The target is a WGR domain-containing protein from Arthrobacter, and the sequence used here may represent a single domain of it. Its binding site centres on β-strands, bordered by loops and helices, where aromatic side chains lie among acidic ones.

The target sequence is: MSITVMYRRDSRGVLHFREAMYDVDSQEFMLTQGKVGNMGTSSASAGVDEAAAEKRFAAFAAKSAELGYAEIAAEEQFWVVAQYALKSAEGTERDRYLEYKARTALASYFSWRGLGSVEESEFAPGKLNIFTLVPDVPRAVKGMLVVLRDANLDFTKLSIGSAPVADTSSWKRRHPLPAKSPFTLD

The starting binder is a nanobody of 125 residues: QVQLQESGGGLVQPGSSLRLSCAASGFKGYALRMHWVRQAPGKGPEWVSIIKIPTGKTNYATSVKGRFSISRDNPSKTLYLQMNSLRPEDSAVYYCARDLSLYYNSNPLEDDYYRGQGTQVTVSS

A model of the two together, with the target as the first chain:
């Protein structure tokens, strides 16, 4: 799976996205676009081989730039972390299944809405941290709550925190609110 | 494809300082943890230091604590190891490594990890 995502902020301050995806196994090339946080409008082409996909990615990048879209570097984005409180000091088999289910739900939900990317996870003492990189913190937090609540994935154990990727000294609790304690990853 | 490239090693006298650099390219995703590992001739690899990139928190092997400092410039994604008060027993090839484990307290030497070719540090009078 190859993915490229580009963004544009309009004159009203609304963030828009364009995304191109290619799946070599299904030979499908997909384009998605819309406002960040909303289900995007998609189109798909079947029977696209890797050489054709490469040309389509180049055309996508050129068209996106013409329309005023650009990539947002990770260092200009934010960490938004889904954190589950765990009973054990280290992850169990059940906790690894929770990690898999939560990552899968987040990846699907975020991809179609331009909310960002699901990155790595880690098991810290008594915590599962699932890292996402996002361009818009409030919309990512809202989406994360929606998808993880709907998936019934230990929602009462969930906290959410955020920090700028470029300045990690000030992690903030985003859920639950009001914040009653600092958000910590360890 | 995926590459890590260490630099900054050299031959120095005991008590000297060196700063090692590690450039990363071709990685998909943003690393959560980066390490320095070293290997002296005829010995197994030894873990040296870690940085937790989302928090900036660091830790060190007992043998180097207080003398070595790991850091990362997040915009350039360059990892550094500042080595002060170098001793002959610090002589080794130094590698930066990207941790592939799911666990916070993983030992990258026990699992697969990406590392570069290394940079030689020789401390000799």
């Amino acid at each position: 799976m190859s993915i490229t995502v580009m963004y544009r902020r309009d004159s009203r301050g609304v963030l828009h996205f364009r995304e191109a995806m290619y799946d070599v196994d299904s030979q499908e090339f997909m384009l998605t676009q819309g406002k960040v946080g909303n289900m995007g409008t998609s189109s798909a082409s079947a029977g696209v081989d890797e050489a054709a996909a490469e040309k389509r990615f180049a055309a996508f990048a050129a068209k996106s730039a013409e329309l005023g879209y650009a990539e947002i570097a990770a260092e200009e984005q934010f960490w938004v972390v889904a954190q589950y409180a765990l009973k054990s000091a280290e992850g169990t088999e059940r906790d690894r299944y929770l990690e898999y289910k939560a990552r899968t739900a987040l990846a699907s939900y975020f991809s179609w809405r331009g909310l960002g990317s699901v990155e790595e996870s880690e098991f810290a003492p008594g915590k599962l941290n699932i890292f996402t990189l996002v361009p818009d913190v409030p919309r990512a937090v809202k989406g994360m709550l929606v998808v993880l609540r709907d998936a019934n994935l230990d929602f009462t154990k969930l906290s959410i925190g955020s920090a700028p990727v470029a300045d990690t000294s000030s992690w903030k609790r985003r859920h639950p609110l009001p914040a009653k304690s600092p958000f910590t990853l360890d | 494809q995926v590459q890590l490239q260490e630099s900054g090693g050299g031959l120095v006298q005991p008590g000297s300082s060196l700063r090692l650099s590690c450039a990363a390219s071709g990685f998909k995703g943003y690393a959560l943890r980066m390490h320095w590992v070293r290997q002296a001739p005829g010995k197994g690899p030894e873990w040296v230091s870690i940085i937790k990139i989302p928090t900036g928190k660091t830790n060190y092997a007992t043998s180097v604590k207080g003398r070595f400092s790991i850091s990362r410039d997040n915009p350039s994604k360059t990892l550094y190891l500042q080595m002060n008060s170098l001793r002959p027993e610090d002589s080794a090839v130094y590698y930066c490594a990207r941790d592939l484990s799911l666990y916070y307290n993983s030992n990258p030497l026990e699992d697969d990890y990406y590392r570069g070719q290394g940079t030689q540090v020789t401390v000799s009078s």

Residues are numbered sequentially along each chain, without an antibody numbering scheme. Every structure and binding outcome described here is computed rather than measured. At the start, the binder's CDR1 and CDR2 loops cover target W79 and F131, while CDR3 pairs with the backbone of target F123. Each variant carries substitutions in the binder and is compared with the baseline, the best design up to that point.

The binder with P54W+T55Y is predicted to underperform the baseline by a wide margin. In the baseline's CDR2, P54 rests against target W79 and F131 and makes a backbone hydrogen bond to target W171, while T55 contacts target L185. The variant cannot be placed reliably. Two large aromatic rings may overcrowd this surface, although their effects cannot be separated.

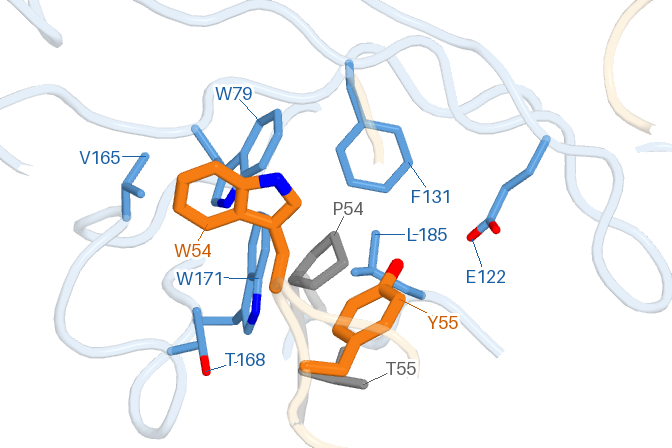
P54W+T55Y is overlaid on the baseline pose near target W79, F131, W171 and L185, with old side chains gray, new ones orange and target residues blue. Dashes in these pictures mark polar contacts in a single prediction; some don't hold up in repeat predictions, and the text doesn't count them.

The L32F+L102G substitutions severely compromise predicted affinity. Binder L32, in CDR1, ordinarily lies against target W79, E120 and F131, and binder L102, in CDR3, against target S121 and F123. No dependable complex emerges. Phenylalanine may be too bulky, or glycine may loosen the backbone pairing with target F123.

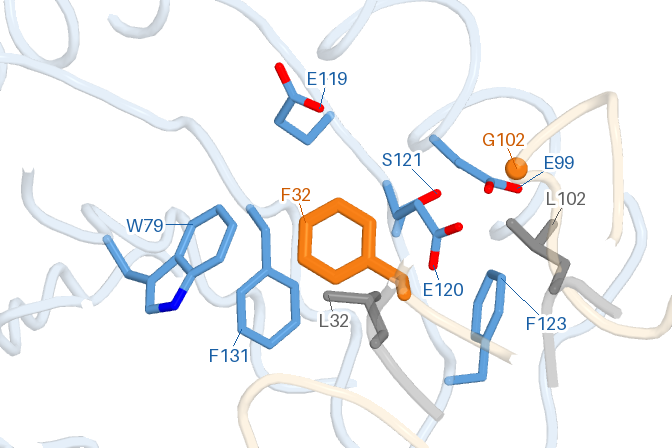
L32F+L102G is shown with target W79, E120, S121, F123 and F131.

Against the target, the Y30F variant performs on par with the baseline in the predictions and is not retained. This CDR1 ring still meets target A74, W79 and V165, although a backbone hydrogen bond to target E119 disappears. The tyrosine hydroxyl appears dispensable.

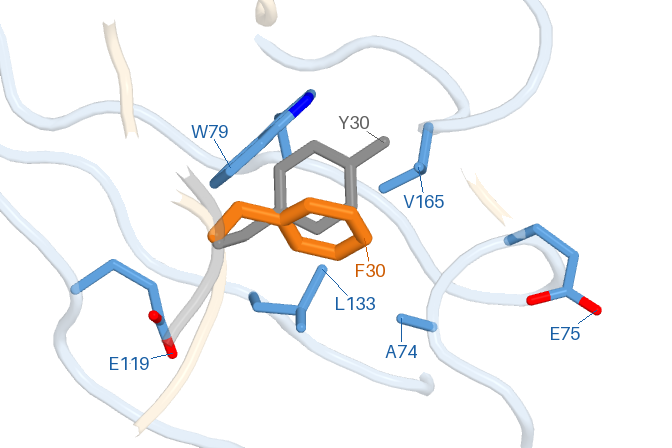
Y30F is shown beside target A74, W79, E119 and V165.

Put simply, L32R is expected to make this binder stick far less tightly. Leucine's fit against target W79, E120 and F131 gives way to an uncertain binding geometry. Despite the nearby glutamate, a long, charged side chain probably suits this partly aromatic surface poorly.

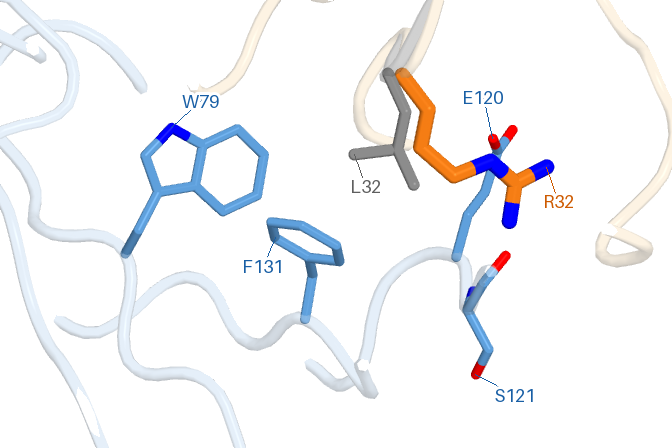
L32R is overlaid on the baseline pose beside target W79, E120 and F131.

The binder with P54N+L102Y falls far below the baseline in predicted binding. Asparagine replaces the rigid, nonpolar proline facing target W79 and F131, and tyrosine adds bulk where leucine meets target S121 and F123. With no trustworthy model of the complex, either substitution or both could be responsible.

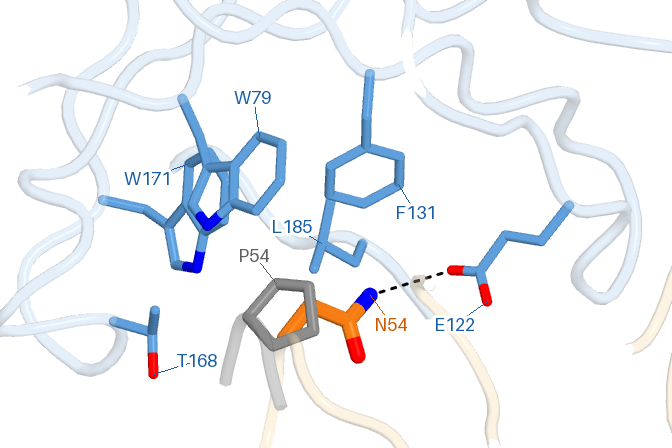
P54N is shown near target W79, F131 and W171.

The L102K substitution boosts predicted affinity and enters the baseline. Lysine gives up leucine's packing against target S121 and F123 but preserves the backbone hydrogen bond to F123, and it reaches target E99 to form a salt bridge. This charge pairing plausibly explains the gain. Elsewhere, binder L32 gains contact with target E122, and the binder's framework residue P75 with target E75.

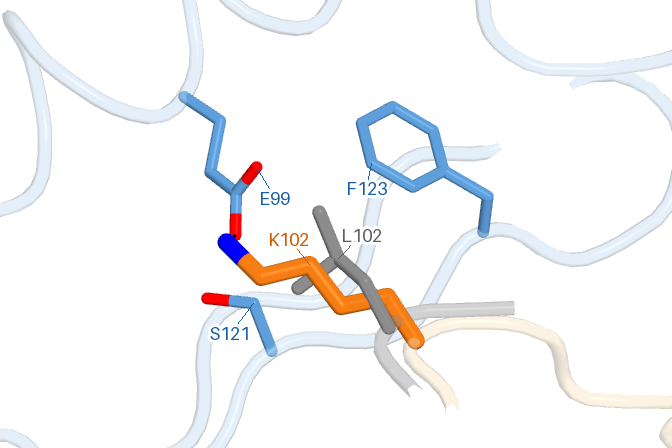
L102K is shown with target E99, S121 and F123.

The Y30I variant performs on par with the baseline in the calculations, so tyrosine stays. Isoleucine maintains the contacts with target A74, W79 and V165 without the backbone hydrogen bond to target E119, suggesting that a branched aliphatic group can serve as well as a ring.

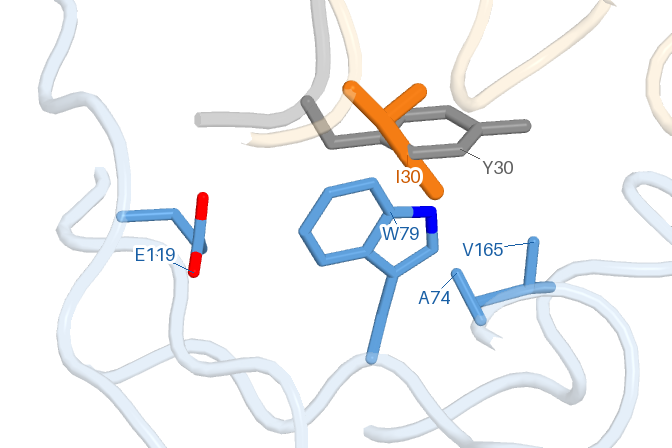
Y30I is shown beside target A74, W79, E119 and V165.

K28Y is predicted to make the binder hold the target much less tightly. In the baseline, this CDR1 lysine only grazes target M1, yet the variant has no reliable docking arrangement. The contacts do not explain so large a loss, though removing a positive charge may matter against an acidic site.

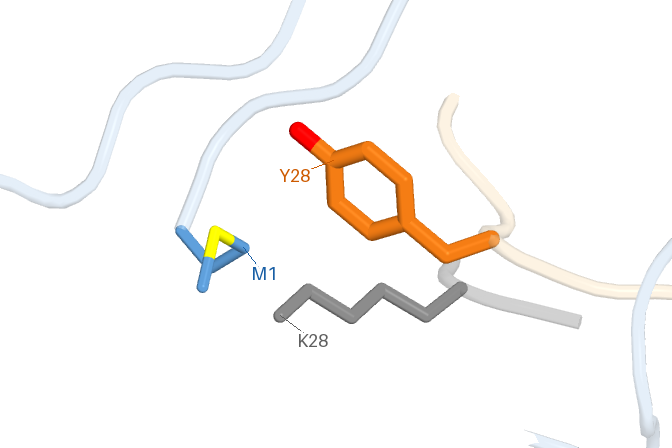
K28Y is shown with target M1.

The binder with Y30F, now alongside L102K, matches the baseline in predicted binding and is set aside. Phenylalanine keeps target A74 and W79 as partners, exchanges target V165 for L133, and lacks the backbone hydrogen bond to target E119. This hydrophobic patch seems to accept slightly different packing arrangements.

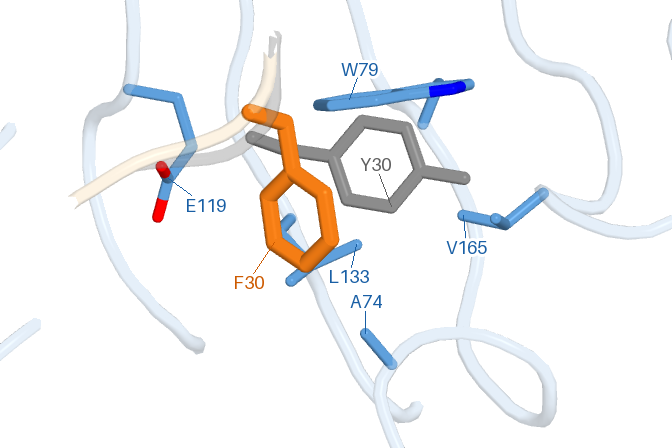
Y30F is shown among target A74, W79, L133 and V165.

The Y104H substitution greatly compromises computed affinity. Like tyrosine, histidine at this CDR3 position touches target A124 and D186 and hydrogen bonds to D186 and the backbone of target F123. Packing against target E122, however, becomes a hydrogen bond. The broader, less polar tyrosine ring may provide surface coverage that this bond cannot replace.

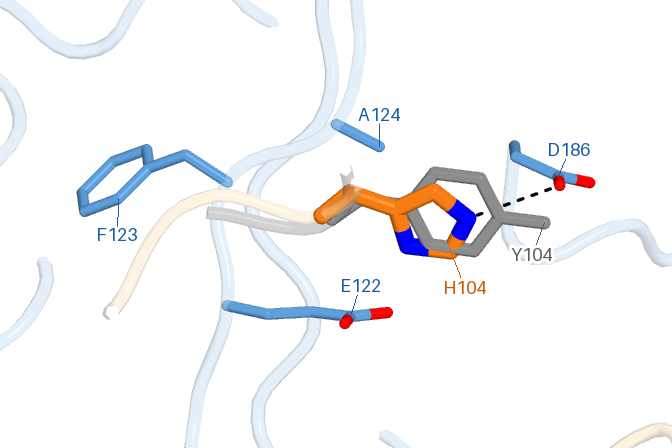
Y104H is shown with target E122, F123, A124 and D186.

Against the target, the R33L+Y103V variant is predicted to perform far worse than the baseline. Binder R33, in CDR1, forms a salt bridge with target E122, while binder Y103, in CDR3, hydrogen bonds to target R96 and leans on target F123. Neither new side chain can supply those polar interactions. That may account for the loss, but the variant's placement is uncertain and neither substitution is tested alone.

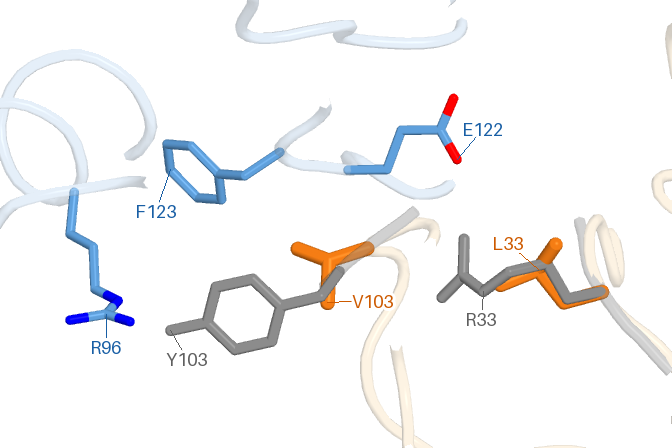
R33L+Y103V is overlaid on the baseline pose near target R96, E122 and F123.

Put simply, K52R makes the modelled binder stick more tightly, and it is carried forward with L102K. Neither lysine nor arginine at this CDR2 position touches the target consistently, and binder Y104 loses its hydrogen bond to target D186. The contacts therefore leave the improvement unexplained.

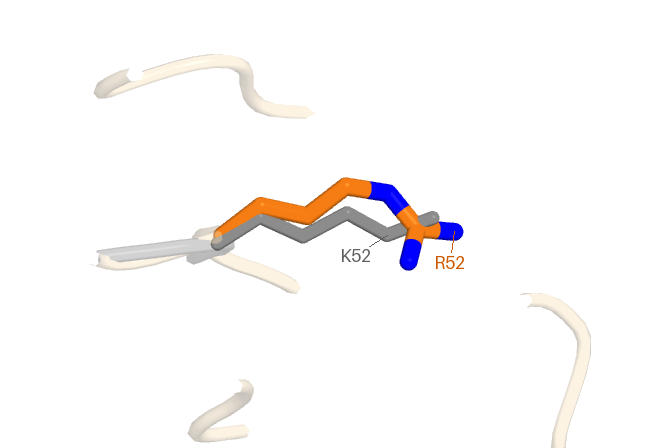
K52R is shown with no target residue close enough to be drawn.

The binder with L32Y+K57N is computed to underperform the baseline substantially. Binder L32 now sits against target E120, E122 and F131, and binder K57, in CDR2, forms a salt bridge with target D186. The variant yields no convincing bound structure. Crowding by tyrosine and removal of the lysine's charge are both plausible causes.

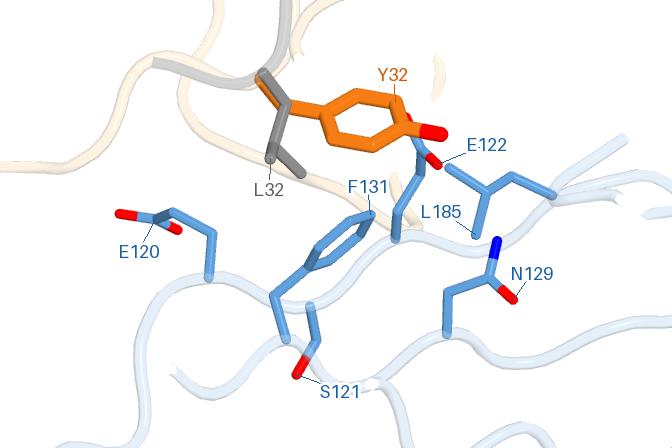
L32Y is overlaid on the baseline pose beside target E120, E122 and F131.

The G29F+Y30L substitutions sharply compromise predicted affinity. In the baseline, binder G29 brushes target E119, while binder Y30 contacts target A74 and W79 and makes a backbone hydrogen bond to E119. The variant's binding mode is unresolved. Because position 30 tolerates other hydrophobic residues, suspicion falls on replacing glycine, which may permit a particular CDR1 conformation, but no variant isolates that change.

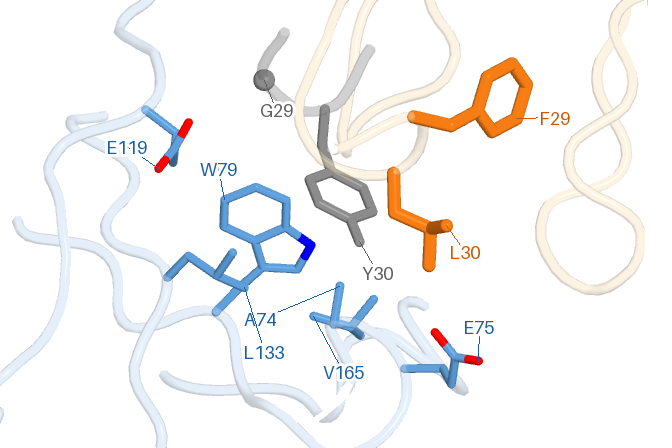
G29F+Y30L is shown near target A74, E75, W79 and E119.

Against the target, the Y30I+A31P variant performs better than the baseline in the predictions, and both substitutions are kept. Isoleucine contacts target W79 and V165, giving up tyrosine's contact with target A74 and its backbone hydrogen bond to target E119. Binder position 31 has no persistent target contact before or after. Since Y30I alone is neutral on an earlier baseline, proline may help by stiffening CDR1, either independently or together with isoleucine.

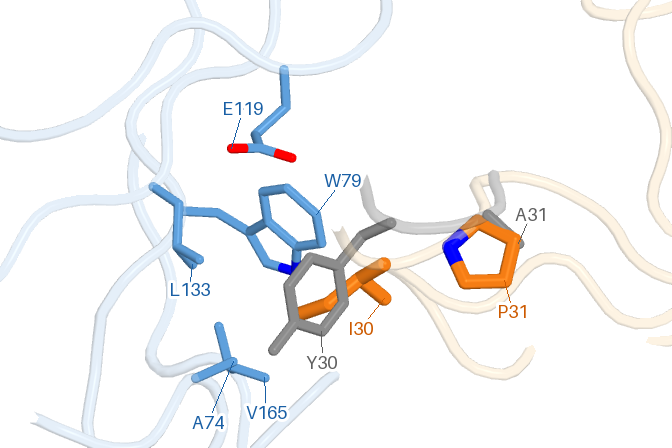
Y30I+A31P is shown with target A74, W79, E119 and V165.

I30S+Y103S is expected to make the binder stick far less tightly. Binder S30 still meets target W79 but loses target V165, while binder S103 scarcely reaches target F123 and no longer hydrogen bonds to target R96. Binder Y104 regains its hydrogen bond to target D186, but this apparently cannot offset shrinking both side chains.

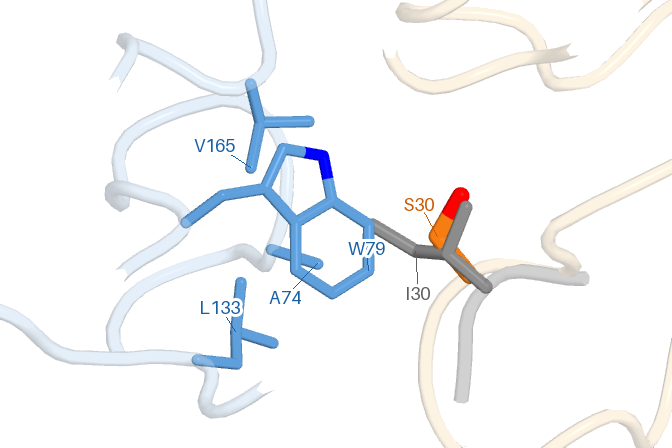
I30S is shown beside target A74, W79, L133 and V165.

The best design overall carries Y30I+A31P+K52R+L102K. It is predicted to bind far better than the starting nanobody, and its interface is modelled with confidence.

Its sequence is: QVQLQESGGGLVQPGSSLRLSCAASGFKGIPLRMHWVRQAPGKGPEWVSIIRIPTGKTNYATSVKGRFSISRDNPSKTLYLQMNSLRPEDSAVYYCARDLSKYYNSNPLEDDYYRGQGTQVTVSS

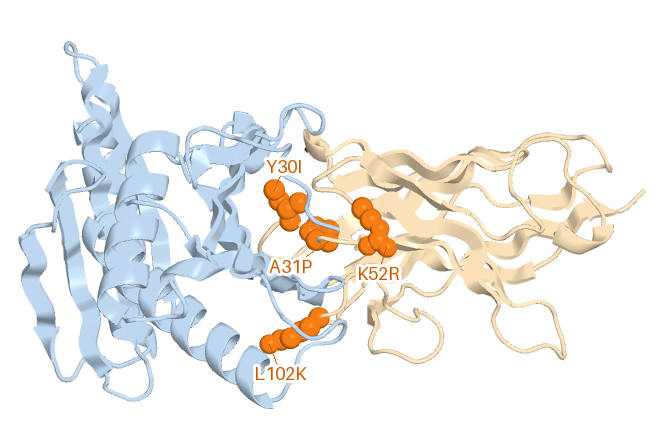
The final complex is shown with the target pale blue, the binder pale orange and the side chains that differ from the start as orange spheres.

The predictions favor a binder that combines compact hydrophobic side chains with well-placed positive charges. Binder I30, L32 and P54 cover the patch around target W79 and F131, with binder T55 against target L185. Position 30 accepts tyrosine, phenylalanine or isoleucine, whereas every variant that replaces L32 or P54 fares much worse, although only L32R is tested alone. Binder R33, K57, R98 and K102 pair with target E122, D186, E120 and E99, respectively, and the direct evidence for a basic residue is clearest at position 102.

In CDR3, the models favor backbone pairing of binder positions 102 and 104 with target F123, together with tyrosines at 103 and 104. Away from direct contact, they prefer arginine at binder position 52 and proline at 31 alongside I30, and they support keeping K28 and probably G29. They disfavor arginine at 32, histidine at 104 and tyrosine at 28. On the less specific evidence of paired substitutions, they also argue against bulky aromatics at binder positions 29, 32, 54 and 55, removal of the charges at 33 and 57, and small polar residues at 30 and 103.